Target, a phage tail terminator-like protein from an unclassified Roseovarius: MNTKDIRNALKSRLVSANIGPNRAHPNVEPTGGRPFFEMSFTGIDREGGTLKGNEILSETGQFTAVVVVDQGGGEDDALDYADAVAALFPEGQRITITDGEIVIRRPAEIRGGYPTDADYRVPVAVFYRAKAD

Starting design, a 94-residue minibinder: SREERVIQMVLDAFPNNPESPLYKLEIVGWIEGDDDDDDDGYIIIVFNLTRDGYTNIVVIFIEADDSDDEIRKKIRKAIRLAMESIEEYLEENQ

This is the structural model for those sequences.
């Protein structure tokens, strides 16, 4: 089990739910404009277990989905999208991958929204642990 | 398409598992792989597996060069692991 598989599983859960009109790959602006989700991973803490050093026994971290909407008109919509994202990752939810399992460790955290020069953003933090089988 | 064939392989493999009558399988969909990798034919299959009101989300990664036999093995393993996870969850929460 590796970090790429963990990232792809969490991303795929969000993307396959078809929340909202546009999806963004991490750090890439989407073709369809706003609204869209921007995804990132932070706070990764790992425990390795292989002699080759490329396998992990467990990983604990944060998956953050940032709801991005137009300024001035979409703030209520941003909170609705944030609620939908949180509902996909309830505490205790298990996501099975071929060589391990991801468990959502606590309720998702909808953080305070903030404006940028171009848009309005609401981060949703998802707290997970992945364990190799 | 290859994606539809893989989905059909999941639907075909599930009834062959002897514990399948205890579970419900629902295909969620498929997703093309990470665009950053430029990996043609990389497929991600997502399905739900449910028993006694508890749902596990199952994600299978299919590589462009996986043979049909390799895909079937991945599918059987993923179903088995998801069933084991559900059984563990039910034991811990009963």
């Amino acid at each position: 089990m590796n970090t790429k598989d963990i990232r792809n599983a969490l991303k795929s859960r969000l993307v396959s739910a078809n929340i909202g009109p546009n999806r963004a790959h991490p750090n890439v602006e989407p073709t369809g404009g706003r609204p869209f989700f921007e995804m990132s991973f932070t706070g990764i803490d790992r425990e390795g277990g292989t002699l080759k050093g490329n396998e992990i026994l467990s990983e604990t971290g944060q998956f953050t989905a940032v709801v991005v909407v137009d300024q001035g008109g979409g703030e209520d919509d941003a909170l609705d999208y944030a609620d939908a994202v949180a509902a996909l990752f309830p505490e205790g939810q298990r996501i099975t991958i071929t060589d391990g399992e991801i468990v959502i460790r606590r309720p998702a955290e909808i953080r305070g929204g903030y404006p940028t020069d171009a848009d309005y953003r609401v981060p949703v933090a998802v707290f997970y642990r992945a364990k190799a089988d | 398409s290859r994606e539809e064939r893989v989905i059909q392989m999941v639907l075909d493999a599930f009834p062959n598992n002897p514990e399948s009558p205890l579970y419900k399988l629902e295909i969620v969909g498929w997703i093309e792989g990470d665009d950053d990798d430029d990996d043609d034919g990389y497929i991600i299959i997502v399905f739900n597996l449910t028993r006694d009101g508890y749902t596990n989300i199952v994600v299978i990664f299919i590589e462009a060069d996986d043979s049909d036999d390799e895909i079937r093995k991945k599918i059987r393993k993923a179903i088995r692991l998801a069933m084991e996870s559900i059984e563990e969850y039910l034991e811990e929460n009963q």

The site combined a helical face of the target, from Lys4 to Ser16, with an exposed strand edge, from Gln93 to Ile97, and the loops nearby. The binder's third strand paired with that edge through the backbones of Thr55, Ile57 and Val59, while its second helix lay against target Arg94, Thr96, Thr98, Glu101 and Asp133. All structures and binding outcomes here were computed predictions, and none was measured in an experiment. Each new design was made by mutating the working design, meaning the best binder up to that point.

Design 1 changed Asp35 to Asn and Val58 to Ala and was predicted to be strongly deleterious. Loop residue Asp35 had only grazed target His25, and Asn made no lasting contact. Val58 had rested on target Thr96, which the shorter Ala hardly reached. Binder Asn56 also lost its hydrogen bond to that threonine's backbone, and binder Asp37 its salt bridge with target Lys4. Thinner packing and the lost negative charge may both have contributed.

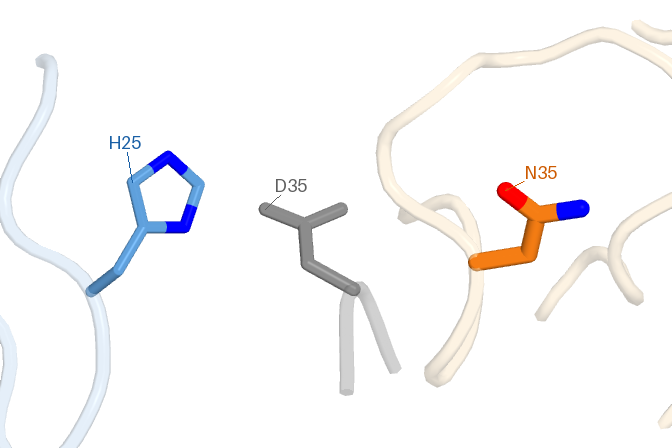
Asp35 to Asn beside target His25, with the old side chain in gray, the new one in orange and the target in blue. Each close-up shows one of several predicted models, with close polar atoms joined by dashes; the text goes by what most predictions agree on, which may be fewer bonds.

Ile31 to Arg with Leu81 to Ile, in design 2, was predicted to be neutral. On the first strand, Arg31 traded packing against target Ser12, Val15 and Ser16 for a hydrogen bond to Ser12. On the second helix, Ile81 stayed against target Asp133 and also reached Thr96. Gains and losses may have cancelled, and the starting sequence remained the working design.

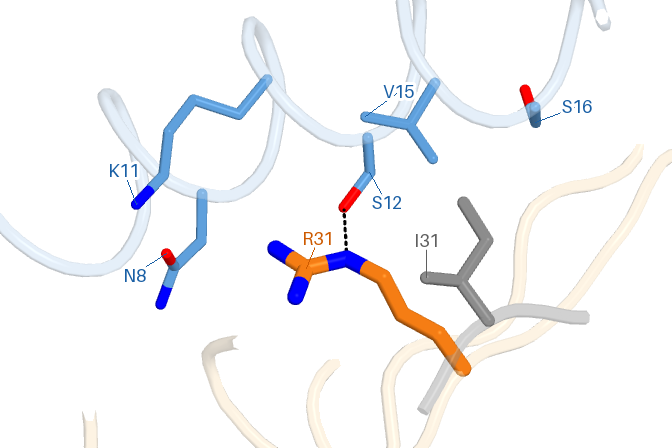
Ile31 to Arg, with target Asn8, Lys11, Ser12, Val15 and Ser16.

Design 3 paired Val59 to Glu with Phe61 to Tyr, which was predicted to destabilize the complex greatly. Glu59 kept the strand pairing and hydrogen-bonded to the backbone of target Arg13. Tyr61 bonded to the backbones of target Asp5 and Ala9, but lacked the packing Phe had made on Ile97. The new bonds probably did not repay the cost of stripping water from polar groups beside target Ala9, Ile95 and Ile97.

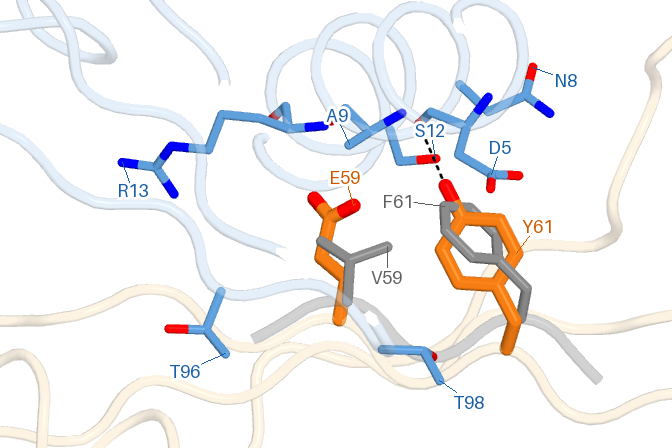
Val59 to Glu and Phe61 to Tyr, with target Asp5, Asn8, Ala9, Arg13 and Thr96.

In design 4, Ile44 to Val and Asn56 to Arg were together predicted to be highly deleterious. Ile44, on the second strand, had lightly touched target Asn8 and Ser12. Asn56 had lain against target Arg94 and hydrogen-bonded to Thr96. The variant could not be placed reliably on the target, so its contacts were unknown, though an Arg beside target Arg94 could have been repelled.

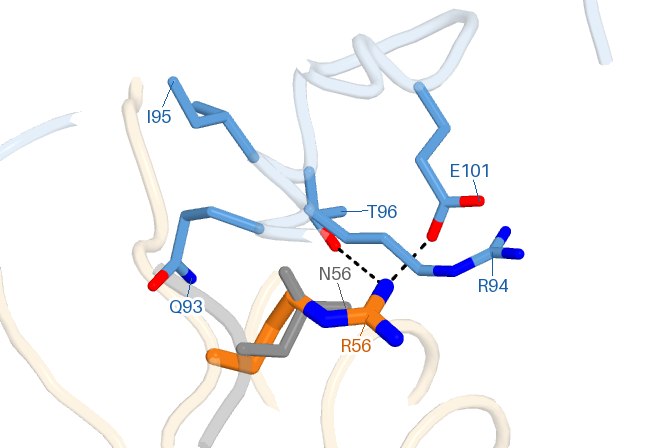
Asn56 to Arg, with target Gln93 to Thr96 and Glu101.

Design 5 introduced Val46 to Leu and Leu81 to Lys, and the pair was predicted to stabilize the complex. Leu46 settled against target Ser12, which Val had scarcely reached, and binder Ile44 now packed there too. Leu81 had simply leaned on target Asp133, whereas Lys formed a salt bridge with it, contacted target Thr96 and hydrogen-bonded to the backbones of target Ile97, Thr98 and Gly100. Either fuller packing or an amine suited to this acidic corner could explain the gain. Both mutations entered the working design.

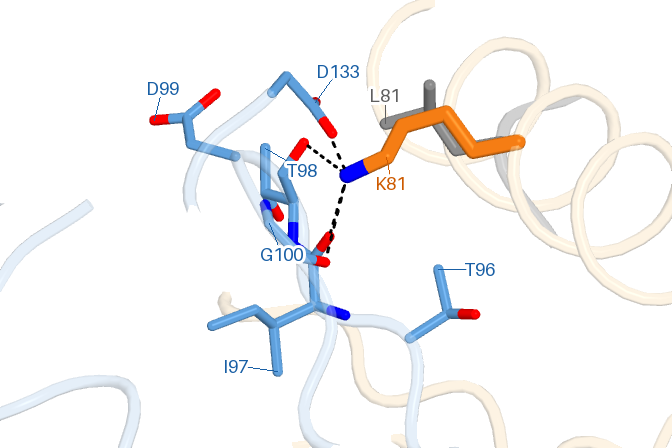
Leu81 to Lys, with target Thr96 to Gly100 and Asp133.

Glu32 to Phe and Tyr42 to Leu left predicted binding essentially unchanged in design 6. Position 32 made no persistent contact with either side chain. Loop residue Tyr42 had hydrogen-bonded to target Asn8, which Leu only brushed, so that bond appeared dispensable. The working design stayed as it was.

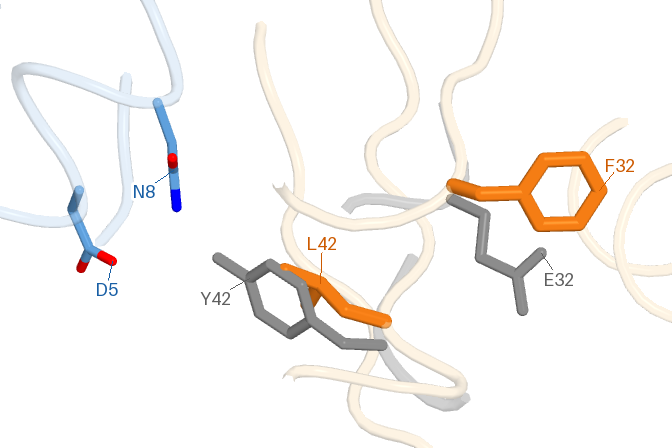
Tyr42 to Leu and Glu32 to Phe, with target Asp5 and Asn8.

Design 7 combined Tyr42 to Leu with Asn56 to Gln and was predicted to be beneficial. Leu42 again gave up the bond to target Asn8. Gln56 stayed against target Arg94 and bonded to Thr96, but exchanged Asn's bond to the Thr96 backbone for one to target Glu101. Binder Ser85 and Tyr89 also gained contacts with target Arg94. Since Leu42 had been part of a neutral pair, the longer amide seemed the likelier cause, although it was never tried alone. Both mutations were carried forward.

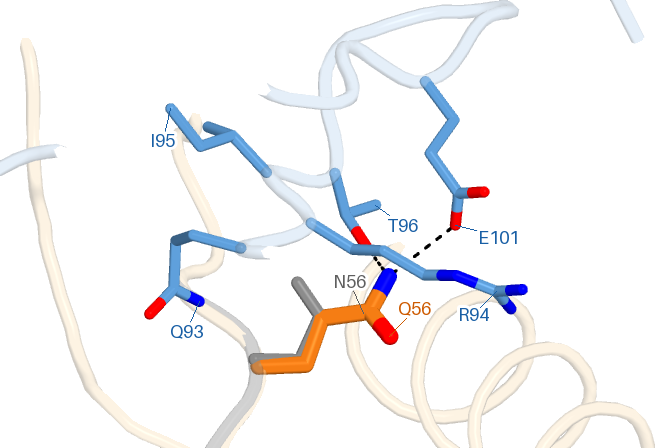
Asn56 to Gln, with target Gln93 to Thr96 and Glu101.

For design 8, Asp39 to Ser plus Tyr89 to Gly, the predicted effect was neutral. Ser39 lost a salt bridge with target Lys4, and Gly89 gave up most of the contact with target Arg94, which gained a hydrogen bond from binder Tyr54. These outlying contacts seemed to be minor or easily replaced. Neither mutation was kept.

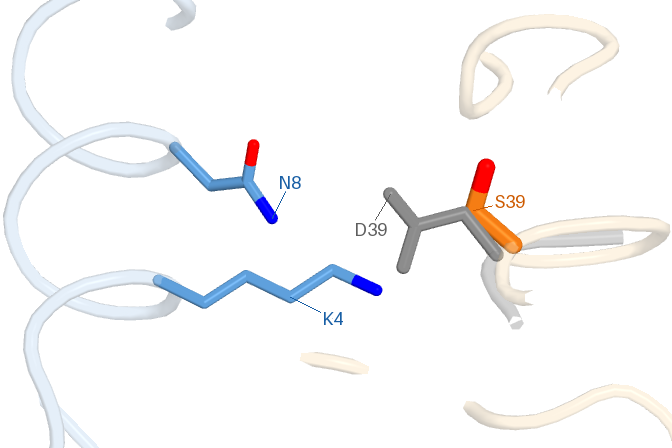
Asp39 to Ser, with target Lys4 and Asn8.

Val58 to Gln and Phe61 to Thr, in design 9, were predicted to destabilize the complex severely. Val58 had covered target Thr96, and the Phe61 ring had lain across target Asp5, Asn8 and Ala9. No dependable bound arrangement emerged for the variant. Replacing both nonpolar side chains with polar ones plausibly deprived the third strand of packing it needed.

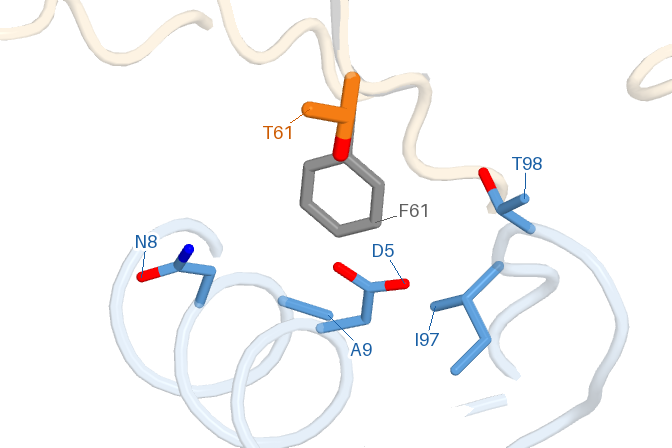
Phe61 to Thr laid onto the working design's pose, with target Asp5, Asn8, Ala9, Ile97 and Thr98.

Design 10 carried Ile57 to Asn and Phe61 to Tyr, a combination predicted to be strongly deleterious. Ile57 had sat in the middle of the paired strand, its side chain against target Arg13, Gln93 and Ile95. The variant's position was too uncertain to read contacts from. As in design 3, polar groups on the face turned toward the target helix were a likely liability, but Tyr61 was not isolated in either case.

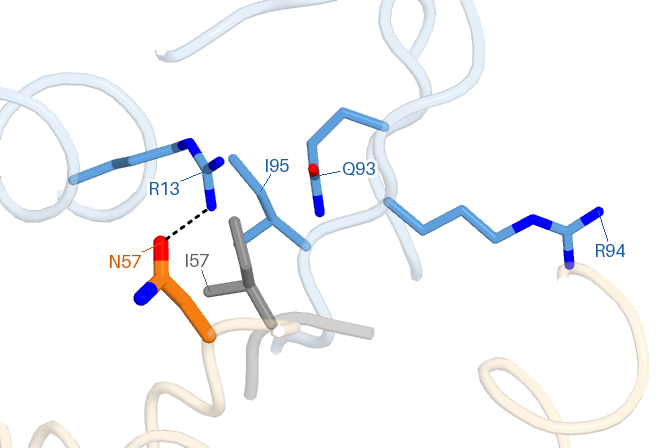
Ile57 to Asn, with target Arg13, Gln93, Arg94 and Ile95.

With Ile31 to Val and Ser85 to Glu, design 11 was predicted to form a more stable complex. Val31 held on to target Ser12 and Val15 but let go of Ser16. Glu85 replaced serine's hydrogen bonds to target Arg94 and Glu101 with one to Thr96, and sat near the like charges of target Glu101 and Asp133. These contacts did not readily explain the gain, though closer packing elsewhere may have helped: binder Ile44 met target Ser12, and binder Lys81 met target Asp99 and Gly100. This became the working design.

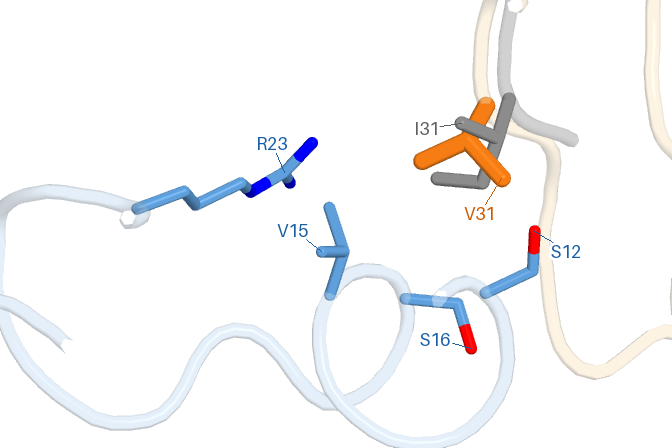
Ile31 to Val, with target Ser12, Val15, Ser16 and Arg23.

Design 12, Phe61 to His with Lys81 to Tyr, was predicted to be highly deleterious. Phe61 had packed against target Asp5, Asn8 and Ile97, and Lys81 had engaged target Asp133 and the Gly100 backbone. The variant had no reliable placement. Tyr could not have supplied the salt bridge, and His is smaller and more polar than Phe, so either might have been responsible.

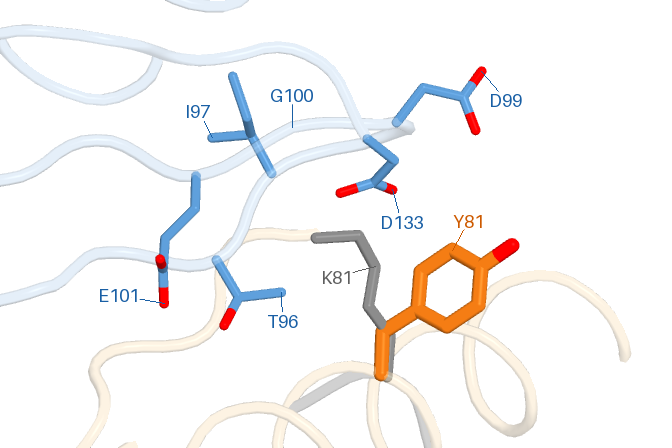
Lys81 to Tyr laid onto the working design's pose, with target Thr96, Asp99, Gly100, Glu101 and Asp133.

Mutating Ile57 to Trp and Val59 to Gly in design 13 brought a large predicted destabilization. Trp57 still touched target Arg13 and Ile95, but lost Gln93 and the backbone bond to Arg94. Gly59 kept its backbone bond to target Thr96 but had no side chain to set against Ala9. The bulky ring may have pried at the strand pairing, while glycine probably left a gap and a more flexible strand.

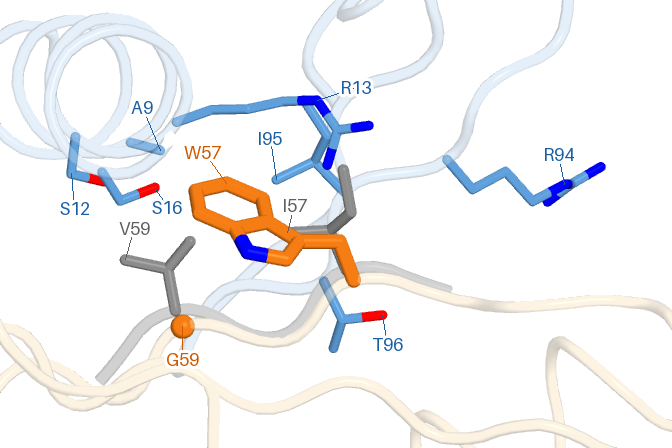
Ile57 to Trp and Val59 to Gly, with target Ala9, Arg13 and Arg94 to Thr96.

Design 14 changed Asp34 to Leu and Leu46 to Asp and was predicted to be severely deleterious. Leu34 left target His25, to which Asp had hydrogen-bonded, for target Asn8 and Lys11. Asp46 replaced packing on target Ser12 and Arg13 with a salt bridge to Arg13, perhaps a poor return for partly burying a charge. Across the interface, binder Lys77 and Lys81 both lost contact with target Asp99.

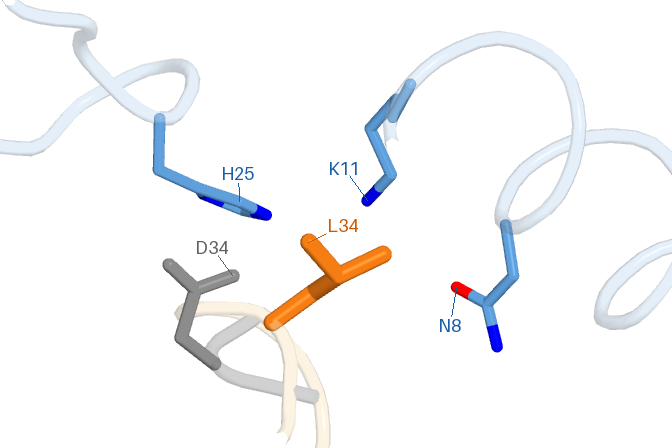
Asp34 to Leu, with target Asn8, Lys11 and His25.

Val31 to Asp and Phe61 to Trp, in design 15, were predicted to destabilize the complex. Asp31 retained the packing on target Ser12 and Val15, adding a hydrogen bond to Ser12 and a salt bridge with Lys11. Trp61 kept the partners of Phe and added target Ala9. The contacts alone did not account for the result. Dehydrating the Asp or accommodating the larger ring may have carried a cost.

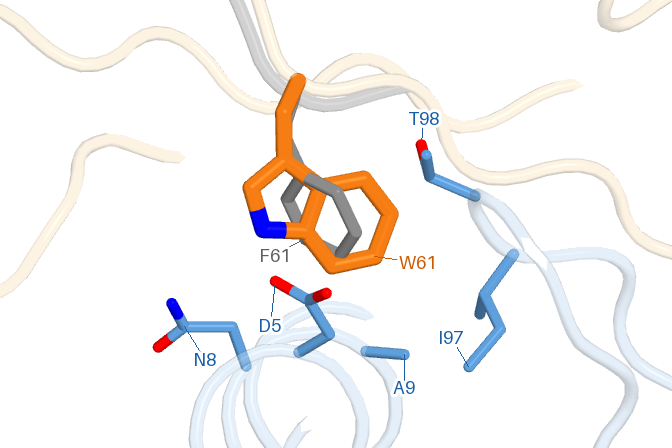
Phe61 to Trp, with target Asp5, Asn8, Ala9, Ile97 and Thr98.

In design 16, the effect of Asp37 to Leu and Gln56 to Tyr was predicted to be deleterious. Leu37 reached target Lys11, where Asp had lacked a stable partner. Tyr56 kept contact with target Arg94 and Glu101 but lost the hydrogen bond to Thr96. Binder Ala82 also came off that threonine, and binder Lys81 lost packing on target Asp99 and Gly100, suggesting a less snug second helix.

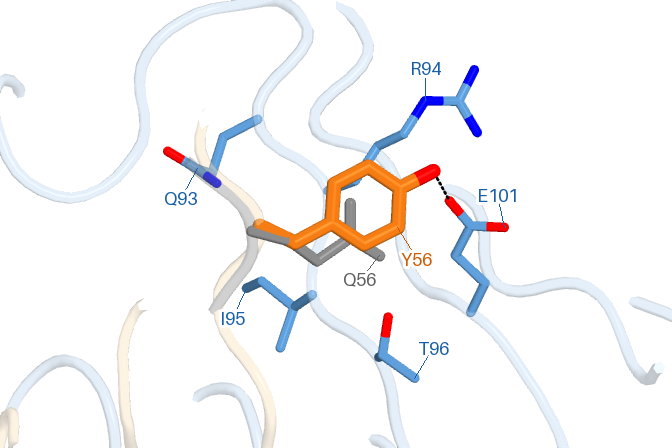
Gln56 to Tyr, with target Gln93 to Thr96 and Glu101.

Design 17 took Val31 to Phe and Gln56 to Glu, which was predicted to destabilize the complex greatly. Phe31 extended its packing to target Ser16, but binder Ile44 and Leu46 lost contact with target Ser12 and Arg13, respectively. Glu56 still bonded to target Thr96, yet put a negative charge beside target Glu101, where Gln had made a hydrogen bond. Crowding and repulsion were both plausible causes.

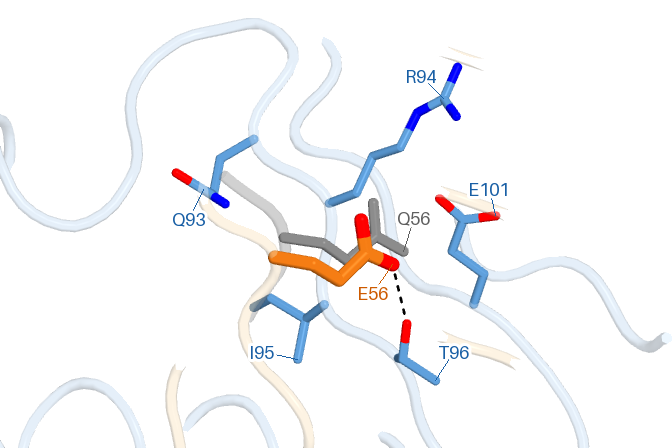
Gln56 to Glu, with target Gln93 to Thr96 and Glu101.

Returning Gln56 to Asn while changing Ile57 to Thr, in design 18, was predicted to be strongly deleterious. Asn56 kept the partners of Gln and regained the bond to the backbone of target Thr96. Thr57 stayed paired and touched target Ile95, but swapped packing on target Arg13 and Gln93 for a hydrogen bond to Arg13. Binder Thr55 lost its backbone bond to target Gln93. Asn56 had served in earlier working designs, so suspicion fell more on Thr57, though the reversion may have added to the loss.

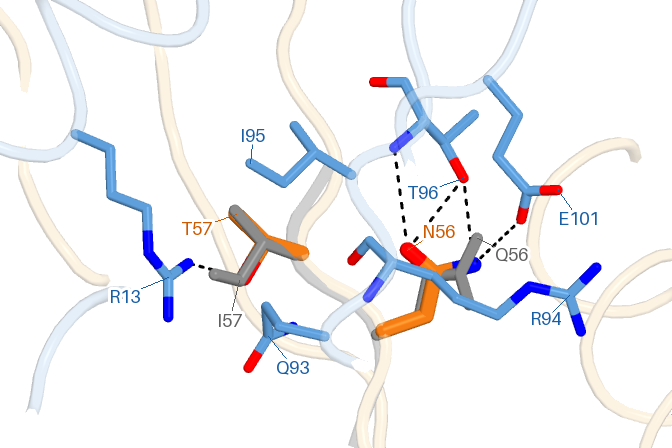
Ile57 to Thr and Gln56 to Asn, with target Arg13, Gln93 to Thr96 and Glu101.

Design 19 paired Lys77 to His with Glu85 to Leu and was predicted to be deleterious. His77 lost the salt bridge with target Asp99 and only skimmed Thr98. Leu85 lost the hydrogen bond to target Thr96 and made little contact with it or with Glu101, while binder Val58 also slipped off that threonine. Any relief of charge repulsion at position 85 apparently did not offset these losses.

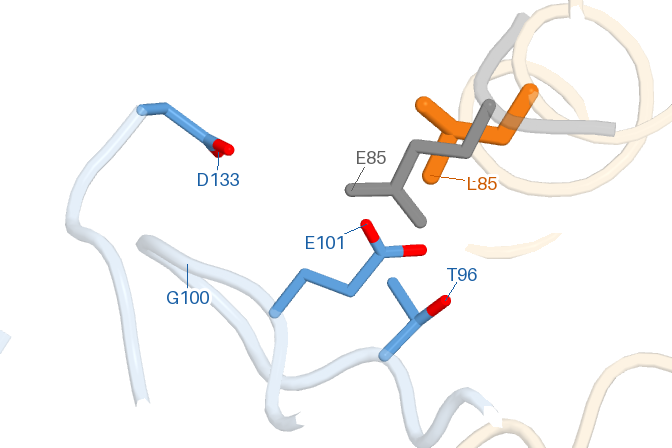
Glu85 to Leu, with target Thr96, Gly100, Glu101 and Asp133.

The best overall was design 11, which was predicted to form a far more stable complex than the starting design. It carried Ile31 to Val, Tyr42 to Leu, Val46 to Leu, Asn56 to Gln, Leu81 to Lys and Ser85 to Glu.

Final sequence: SREERVIQMVLDAFPNNPESPLYKLEIVGWVEGDDDDDDDGLIIILFNLTRDGYTQIVVIFIEADDSDDEIRKKIRKAIRKAMEEIEEYLEENQ

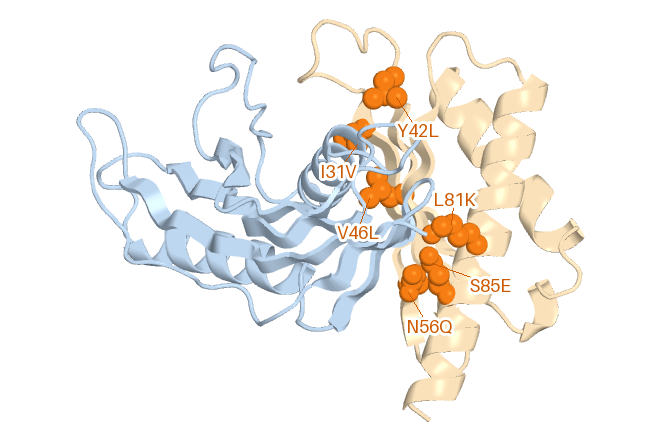
The whole final complex, with the target in pale blue, the binder in pale orange and the side chains that differ from the start as orange spheres.

Against this target, the predictions favored a binder strand paired through positions 55, 57 and 59 with target Gln93 to Thr96, and carrying well-fitted nonpolar side chains: Ile57, Val58, Val59 and Phe61. Over the target helix near Ser12, they favored aliphatic residues, namely binder Val31, Ile44 and Leu46. On the polar side, they favored a neutral amide at binder position 56, with Gln spanning target Thr96 and Glu101, and lysines at binder positions 77 and 81 facing target Asp99 and Asp133. Binder Glu85, bonded to target Thr96, was accommodated despite its acidic neighbors. Binder positions 32, 39, 42 and 89 appeared tolerant.

Because mutations came in pairs, these preferences for single positions remained inferences. The predictions disfavored designs that made the paired strand's nonpolar residues polar, much smaller or bulkier, that put an acid at binder position 31, 46 or 56, or that put Arg or Tyr at 56. A new hydrogen bond or salt bridge generally did not make up for lost nonpolar packing at the center of the interface.